Scientist: The target is a transmembrane protein from Apioideae: MASFHSHLLTVLLVSSFYFCTLGSLDSLLEIYGLPRGLFPQNVKSYSLDQDNILKIELEAPCLVMFETYVFYEKVVRANLTERKLLGVKGLSNKELFIWLPVNAVVVNYPTAGVVMFDITVANKTIPLSHFEKPPSCRSEGQMPLKPREGGSGVWI
The starting minibinder is: SNKKFIKILYNLTMLFLKGYIKEKEKRKEEEEEEEEEELEEILEELLNSEDMQKFLEFMQQVIDKYKEENQ

Structure prediction before any mutation:
């Protein structure tokens, strides 16, 4: 008799937890120790496959200013791990007049309180406080001059 | 190898120069300026610019990462 109410409560609690963990990109990022402001407000959808490849689709390409310009392509892919995005595709950082692809994003590295962007030739760190909430995409004007994808790219 | 790394530094420098010139041309169009500049004037402006100083600092970071990764 009393075990029916206990089982019902257990099912409700498990169901609620399951919904929370599957419901939003923000919740997924927090589970992995990534700040919710790492991606902009215009995320359309995301998926995470069995190999932990995170695919994020934006409504449109997005330009954000964290301390330098960061450009999000319409689709961003990465391997999602604890406090890290590895093998990143679709993310670029502007150093002066040069757009460089981001290969990885690592939180609290090399020191606590920063986010490191691996742009291959250098490491760029940005204070974690810049990533507290999803940023808005900037309007046009400062759109990047990106290298072409594939073998015809200017910068590799 | 050091030859490959020097080529990377050259390519970064060329991308910086192209970007500087393109941004300067875009600004002239937006401001409706039709001034022609001699190459010597452009180079002097570049060499004295804050952008050049920031680029040299960035290039030092690139060199430092290379040395750390290759001793």
């Amino acid at each position: 008799m009393a075990s029916f109410h206990s089982h019902l409560l257990t099912v409700l609690l498990v169901s609620s937890f399951y919904f929370c963990t599957l419901g939003s990109l923000d919740s997924l990022l927090e589970i992995y120790g990534l700040p919710r402001g790492l991606f902009p407000q215009n995320v359309k959808s995301y998926s995470l496959d069995q190999d932990n490849i995170l695919k994020i689709e934006l409504e449109a390409p997005c330009l954000v200013m964290f301390e330098t310009y960061v450009f999000y392509e319409k689709v961003v892919r990465a391997n999602l791990t604890e406090r890290k995005l590895l093998g990143v595709k679709g993310l670029s950082n502007k150093e002066l007049f040069i757009w460089l692809p981001v290969n990885a994003v690592v939180v609290n590295y090399p020191t606590a309180g920063v986010v490191m962007f691996d742009i291959t030739v250098a490491n760029k760190t940005i204070p974690l406080s810049h990533f507290e909430k999803p940023p808005s995409c900037r309007s046009e004007g400062q759109m990047p001059l990106k290298p072409r994808e594939g073998g015809s790219g200017v910068w590799i | 190898s050091n030859k490959k790394f020097i080529k990377i530094l050259y390519n970064l420098t060329m991308l910086f120069l192209k970007g500087y010139i393109k941004e300067k041309e875009k600004r002239k169009e937006e401001e409706e300026e039709e001034e022609e500049e001699e190459l010597e004037e452009i180079l002097e402006e570049l060499l004295n610019s804050e952008d050049m100083q920031k680029f040299l600092e960035f290039m030092q970071q690139v060199i430092d990462k290379y040395k750390e990764e290759n001793q």
Where do they meet?

Colleague: Binder helices 1 and 3 lie against target loop residues L96, F97 and T120 to A122, and strand residues E95, I98, D118 and N123. Residues we name from 94 upward are the target's; lower numbers are the binder's. All structures and outcomes are computed, with nothing measured in a lab.

Scientist: F16 packs against L96 and F97, E23 against F97, and L12 grazes I98, L100 and V121. Might L12F/F16H/E23V bind more poorly?

Colleague: Yes, far poorer binding is expected, with no reliable pose. Polar histidine may suit that greasy patch badly, though the substitutions aren't separated.

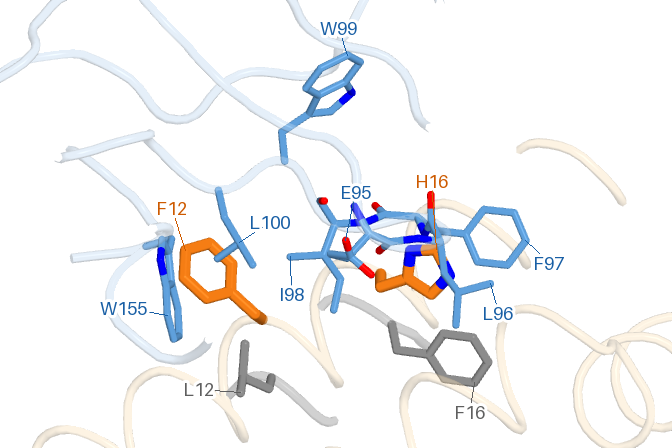
L12F and F16H on the earlier pose near L96, F97 and I98, with old side chains gray, new ones orange and target residues blue. These views use one predicted model apiece and draw its polar contacts as dashes; only those that persist from model to model count as bonds in the text.

Scientist: K54 touches L96, F58 touches E95, and E23 touches F97. How does E23I/K54G/F58Y alter the interaction?

Colleague: It is predicted to be greatly diminished, with no dependable placement. Glycine removes a packing side chain and may loosen helix 3.

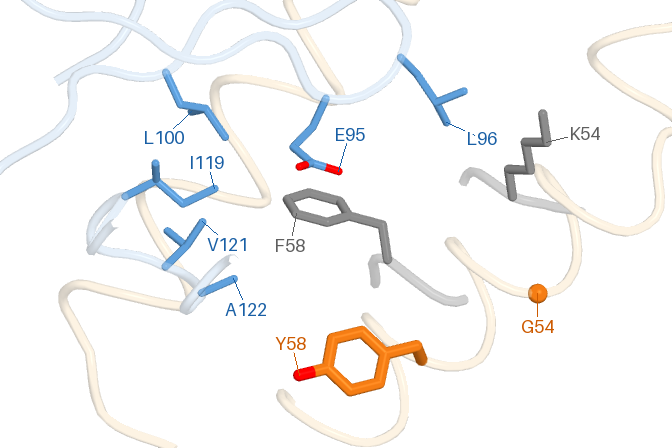
F58Y and K54G on the earlier pose near E95 and L96.

Scientist: What would L12N/E23Y/F58L do, replacing the side chains beside V121, F97 and E95?

Colleague: Probably weaken binding greatly. The pose is uncertain, but asparagine may be too polar there, or leucine too small to replace a ring.

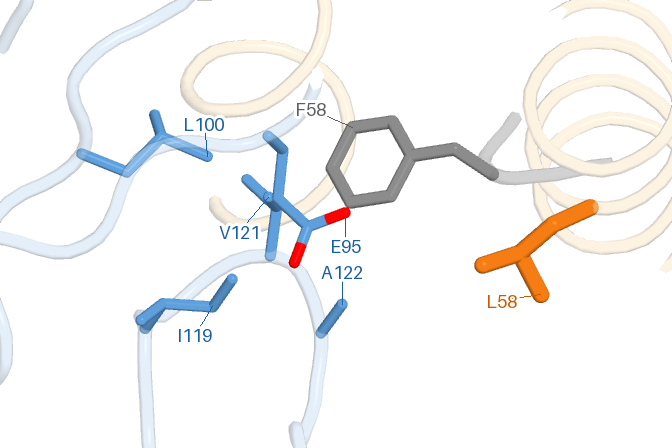
F58L on the earlier pose near E95, L100 and A122.

Scientist: L15 packs on I98 and E23 on F97. K65 salt-bridges D118, hydrogen-bonds to N123 and the T120 backbone, and touches A122. Is L15N/E23D/K65N going to bind worse?

Colleague: Yes, worse in the prediction. D23 keeps F97, but N15 only brushes I98, and N65 trades the lysine's network for a bond to the V121 backbone. Lost reach and charge plausibly matter.

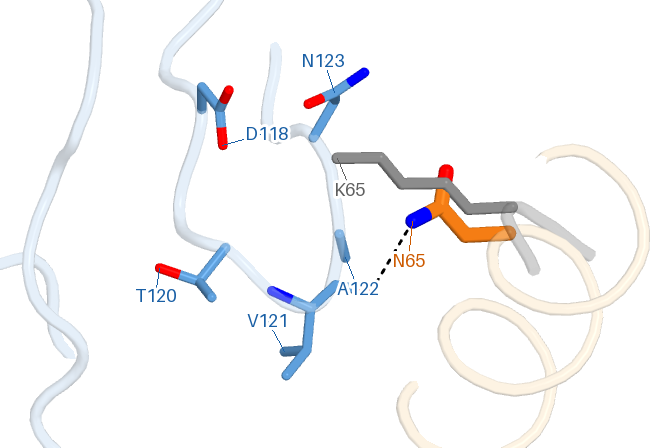
K65N beside D118, T120, V121 and N123.

Scientist: K54 and F55 pack on L96, K22 grazes L145, and N11 has no steady partner. Does N11I/K22I/K54F/F55I make a better or worse binder?

Colleague: A much worse one, computationally, with no credible pose. Reshaping the side chains around L96 may spoil the fit despite the added hydrophobicity.

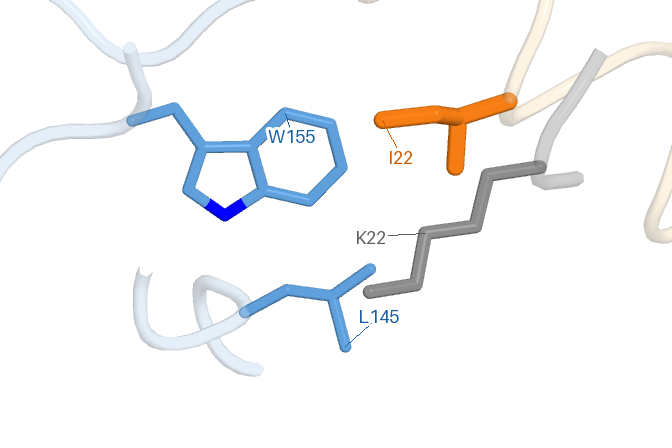
K22I near L145 and W155.

Scientist: E23 meets F97, F58 meets E95, K65 pairs with D118, and K26 is free. Does E23R/K26H/F58H/K65D lose affinity?

Colleague: Yes, a large loss is predicted, and the pose is unresolved. D65 would face D118 with like charge, one possible cause.

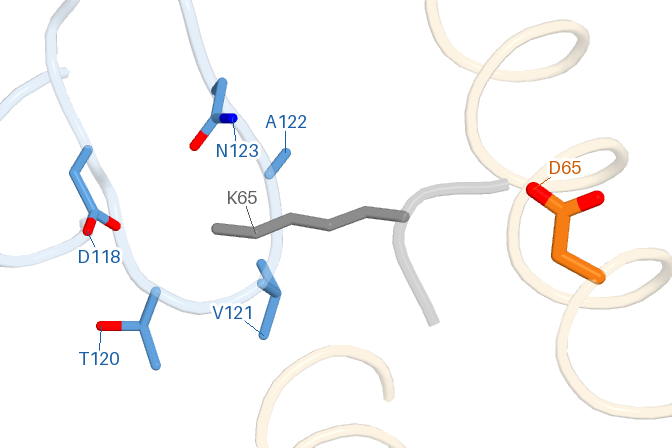
K65D on the earlier pose near D118 and N123.

Scientist: L15 rests on I98 and V62 on V121, which I8 grazes. Might I8V/L15R/V62A bind more poorly?

Colleague: Yes, poorer binding is expected. R15 keeps I98 and bonds to the W99 backbone, while A62, L12 and F58 pack on V121. Perhaps charge beside I98, or the smaller alanine, outweighs those gains.

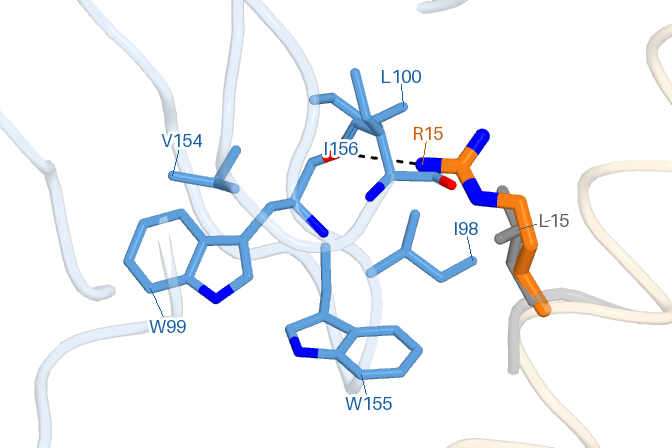
L15R beside I98 and W99.

Scientist: D51 touches F97 and K54 touches L96; L17 and K26 lack steady contacts. How does L17V/K26F/D51Y/K54L alter the interaction?

Colleague: It is predicted to be enhanced, making this the running best. Y51 and L54 keep those partners, F26 reaches L145, L12 packs on V121, and E23 salt-bridges K94. Replacing charges beside hydrophobic residues probably helps, though no substitution earns individual credit.

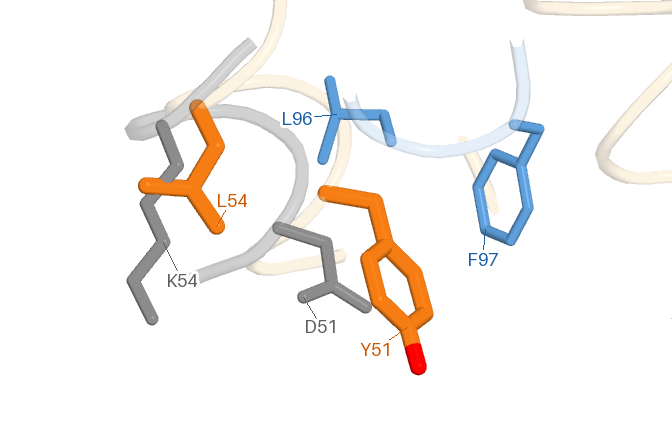
D51Y and K54L against F97 and L96.

Scientist: Building on that, K22 grazes L145, while E29 and Q53 have no steady partners. What would K22E/E29K/Q53P do to binding?

Colleague: Probably nothing, so the running best stays. None of the new residues holds the target, which may explain it. F26 moves from L145 to P144, and I8 meets I156.

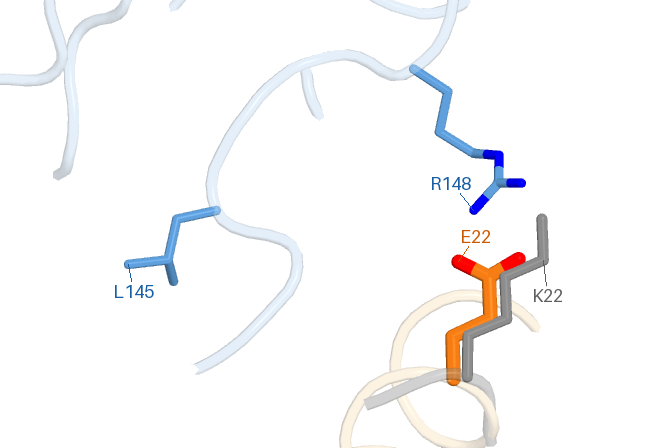
K22E near L145 and R148.

Scientist: L12 packs on V121. E23 contacts K94, F97 and the L145 backbone, and R27 bonds to the M143 backbone. Is L12E/E23D/R27K going to bind worse?

Colleague: Yes, far worse as modelled, and the pose shifts. E12 keeps V121 and salt-bridges R148, but D23 retains only F97 and K27 lets go. F16 loses I98, and F26 loses L145. The new charge pair apparently cannot repay that disruption.

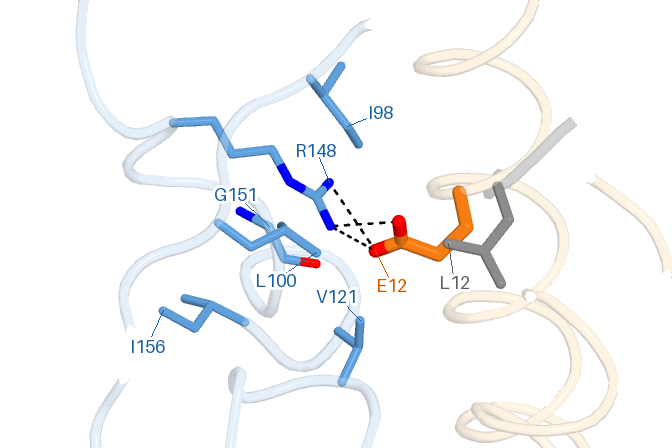
L12E near V121 and R148.

Scientist: F16 covers L96, F97 and I98, F26 meets L145, and F58 now spans E95, L100 and A122. Is F16V/F26M/F58R a better or worse binder?

Colleague: Much worse, by prediction, with no trustworthy pose. Removing these rings probably strips away broad packing, and arginine brings charge beside L100.

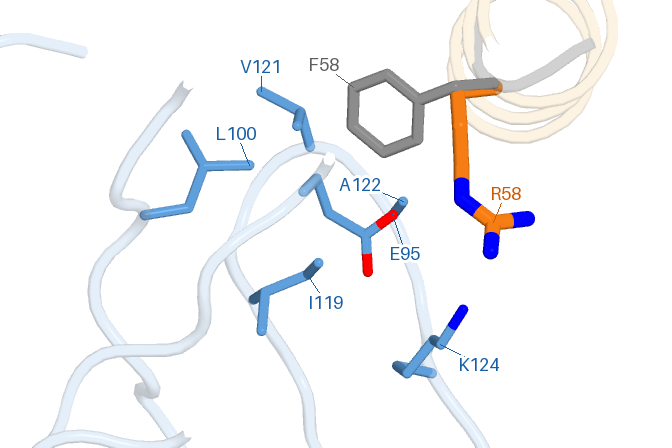
F58R on the earlier pose near E95, L100 and A122.

Scientist: F16, Y51 and L54 all pack around L96 and F97. Does F16M/Y51V/L54V lose affinity?

Colleague: Yes, a loss is predicted. The valines keep their partners, but M16 only skims the patch, and E23 loses its K94 salt bridge despite new contacts with S152. Hydrophobicity without enough bulk seems insufficient.

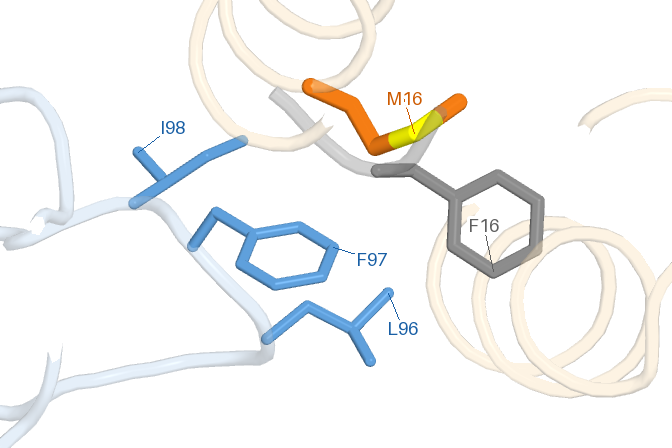
F16M beside L96, F97 and I98.

Scientist: I8 grazes V121; E25 and M52 touch nothing steadily. Might I8T/E25R/M52P bind more poorly?

Colleague: No, it should bind better, and it becomes the running best. T8 still grazes V121, and R25 and P52 stay off the target, so the contacts don't explain the gain.

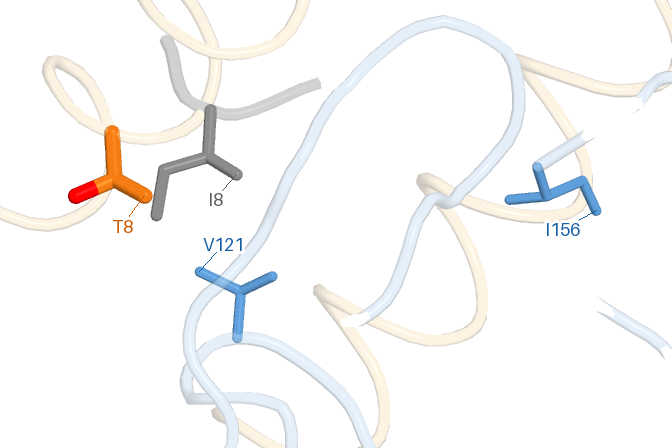
I8T near V121 and I156.

Scientist: From there, Y20 packs on F97, E23 contacts K94, F97 and L145, F58 spans E95, L100 and A122, and V62 meets V121. How does Y20L/E23F/F58H/V62I alter the interaction?

Colleague: The modelled interaction is sharply diminished, with no settled pose. Every design replacing F58 has fared this way, hinting that its nonpolar ring matters, though it never changes alone.

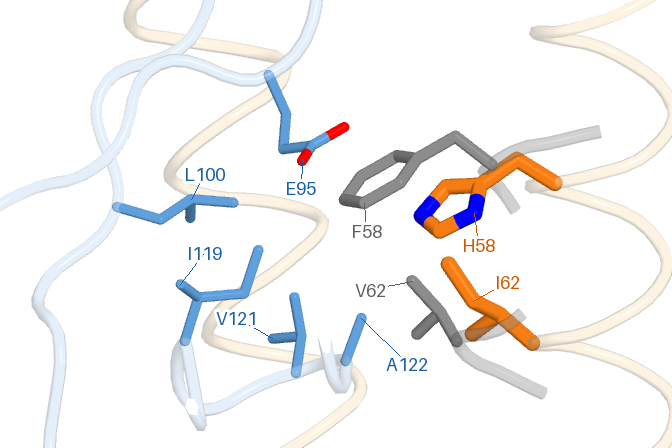
F58H and V62I on the earlier pose near L100, V121 and A122.

Scientist: N2, K22 and Q53 have no steady contacts. What would N2L/K22E/Q53P do to binding?

Colleague: Probably weaken it greatly; no convincing pose emerges. K22E and Q53P were tolerated earlier, but P53 now follows P52. Consecutive prolines might distort helix 3, although N2L could also be responsible.

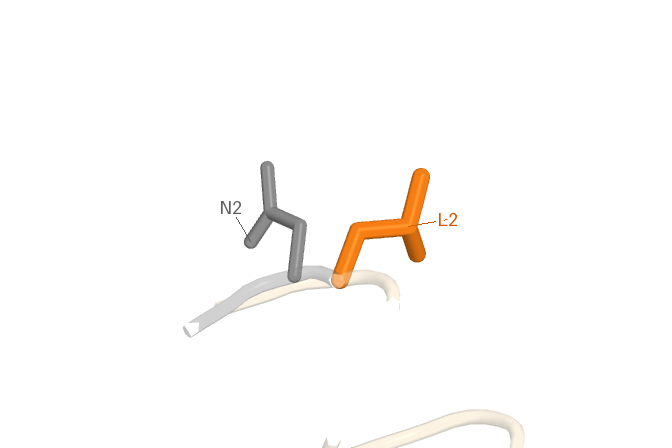
N2L on the earlier pose, with no target residue close enough to draw.

Scientist: I6 and I21 in helix 1 and E32 in a loop also lack steady partners. Is I6R/I21V/E32G going to bind worse?

Colleague: No, it should bind about equally, presumably because all remain off the target. It isn't carried forward.

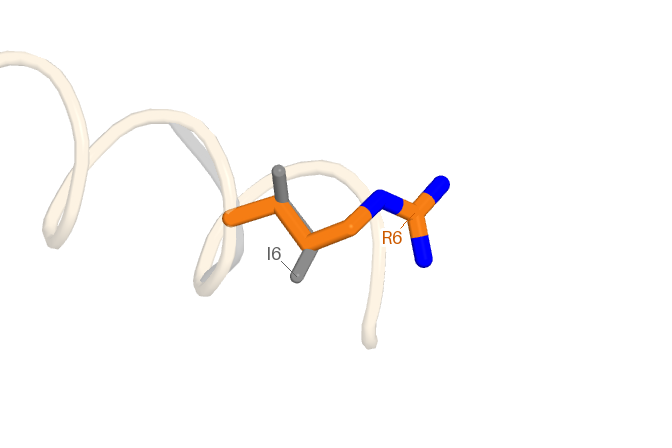
I6R, with the old binder laid onto the new pose and no target residue nearby.

Scientist: E23 salt-bridges K94 and packs on F97 and L145; R27 and E50 are currently unengaged. Is E23Q/R27N/E50D better or worse?

Colleague: Neither; predicted binding is comparable, so the running best stays. Q23 keeps F97, touches P144 and bonds to the M143 and L145 backbones, while N27 meets Q142. These contacts may offset the lost salt bridge.

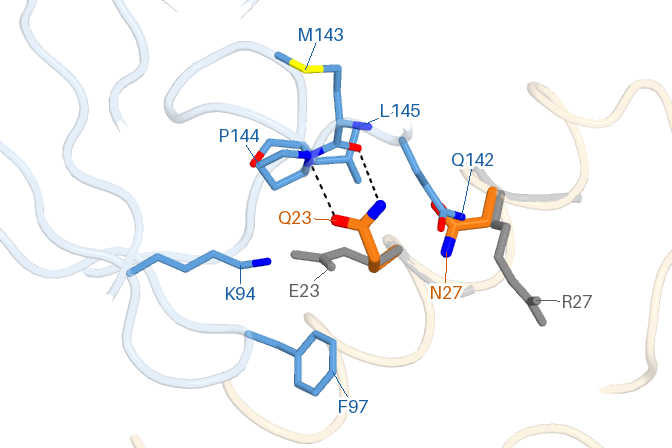
E23Q and R27N near K94, F97 and Q142 to L145, with the old binder overlaid.

Scientist: Y51 packs on F97, while R27 and E31 are free. Does R27Y/E31Y/Y51I lose affinity?

Colleague: Yes, computed affinity falls. I51 still touches F97, Y27 grazes P144, Y31 finds no partner, and K22 gains L145, but F55 loses L96. As with V51, a branched side chain may cover F97 less well than a ring.

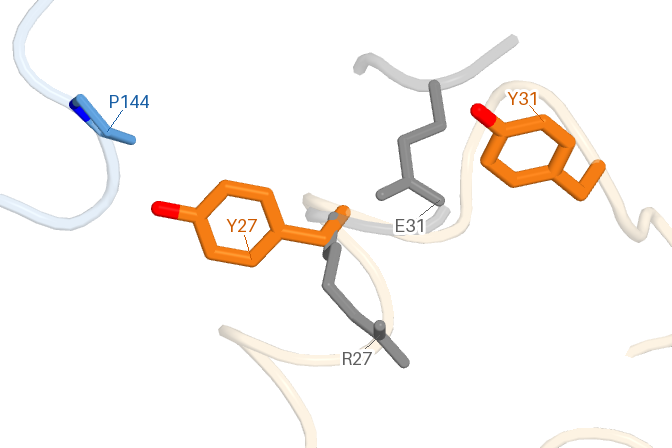
R27Y and E31Y near P144, with the old binder overlaid.

Scientist: L12 meets V121, F16 covers L96 to I98, F26 meets L145, and E50 is free. Might L12E/F16L/F26M/E50F bind more poorly?

Colleague: Yes, far poorer binding is expected, without a reliable pose. Charge beside V121 and the missing rings are plausible causes.

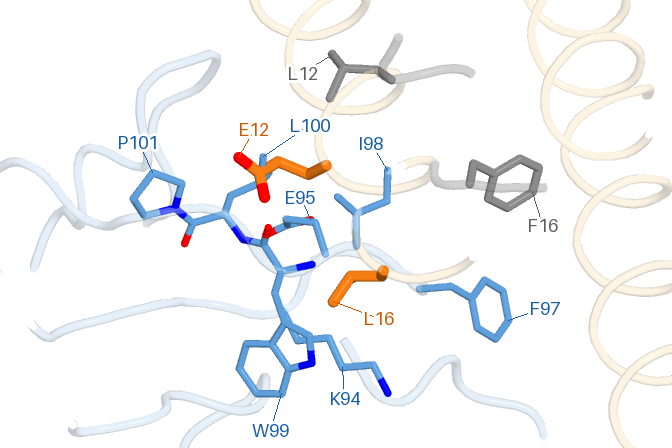
F16L and L12E on the earlier pose near F97, I98 and L100.

Scientist: Which design is best overall?

Colleague: The one combining L17V/K26F/D51Y/K54L with I8T/E25R/M52P. It has a confident modelled interface and is predicted to bind far better than the start: SNKKFIKTLYNLTMLFVKGYIKEKRFRKEEEEEEEEEELEEILEELLNSEYPQLFLEFMQQVIDKYKEENQ

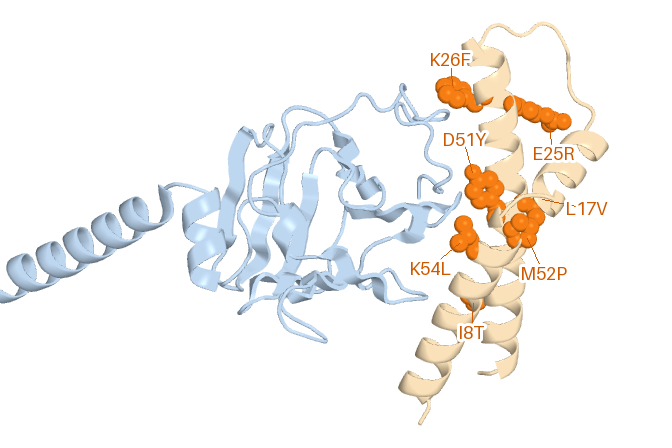
The final complex, target pale blue and binder pale orange, with changed side chains as orange spheres.

Scientist: What does this target want from a binder?

Colleague: The predictions favor broad hydrophobic cover of L96, F97 and I98, using aromatic F16, Y20, Y51 and F55 alongside L15 and L54. They favor nonpolar L12 and V62 against V121, F58's ring across E95, L100 and A122, and F26 against L145. The polar contacts suit long side chains: lysine at 65 for D118 and N123, and glutamate or glutamine at 23.

Since substitutions came in groups, individual preferences remain inferences. The predictions argue against shrinking the rings, putting polar or charged groups at 12 and 15, shortening 23 or 65, and placing consecutive prolines in helix 3.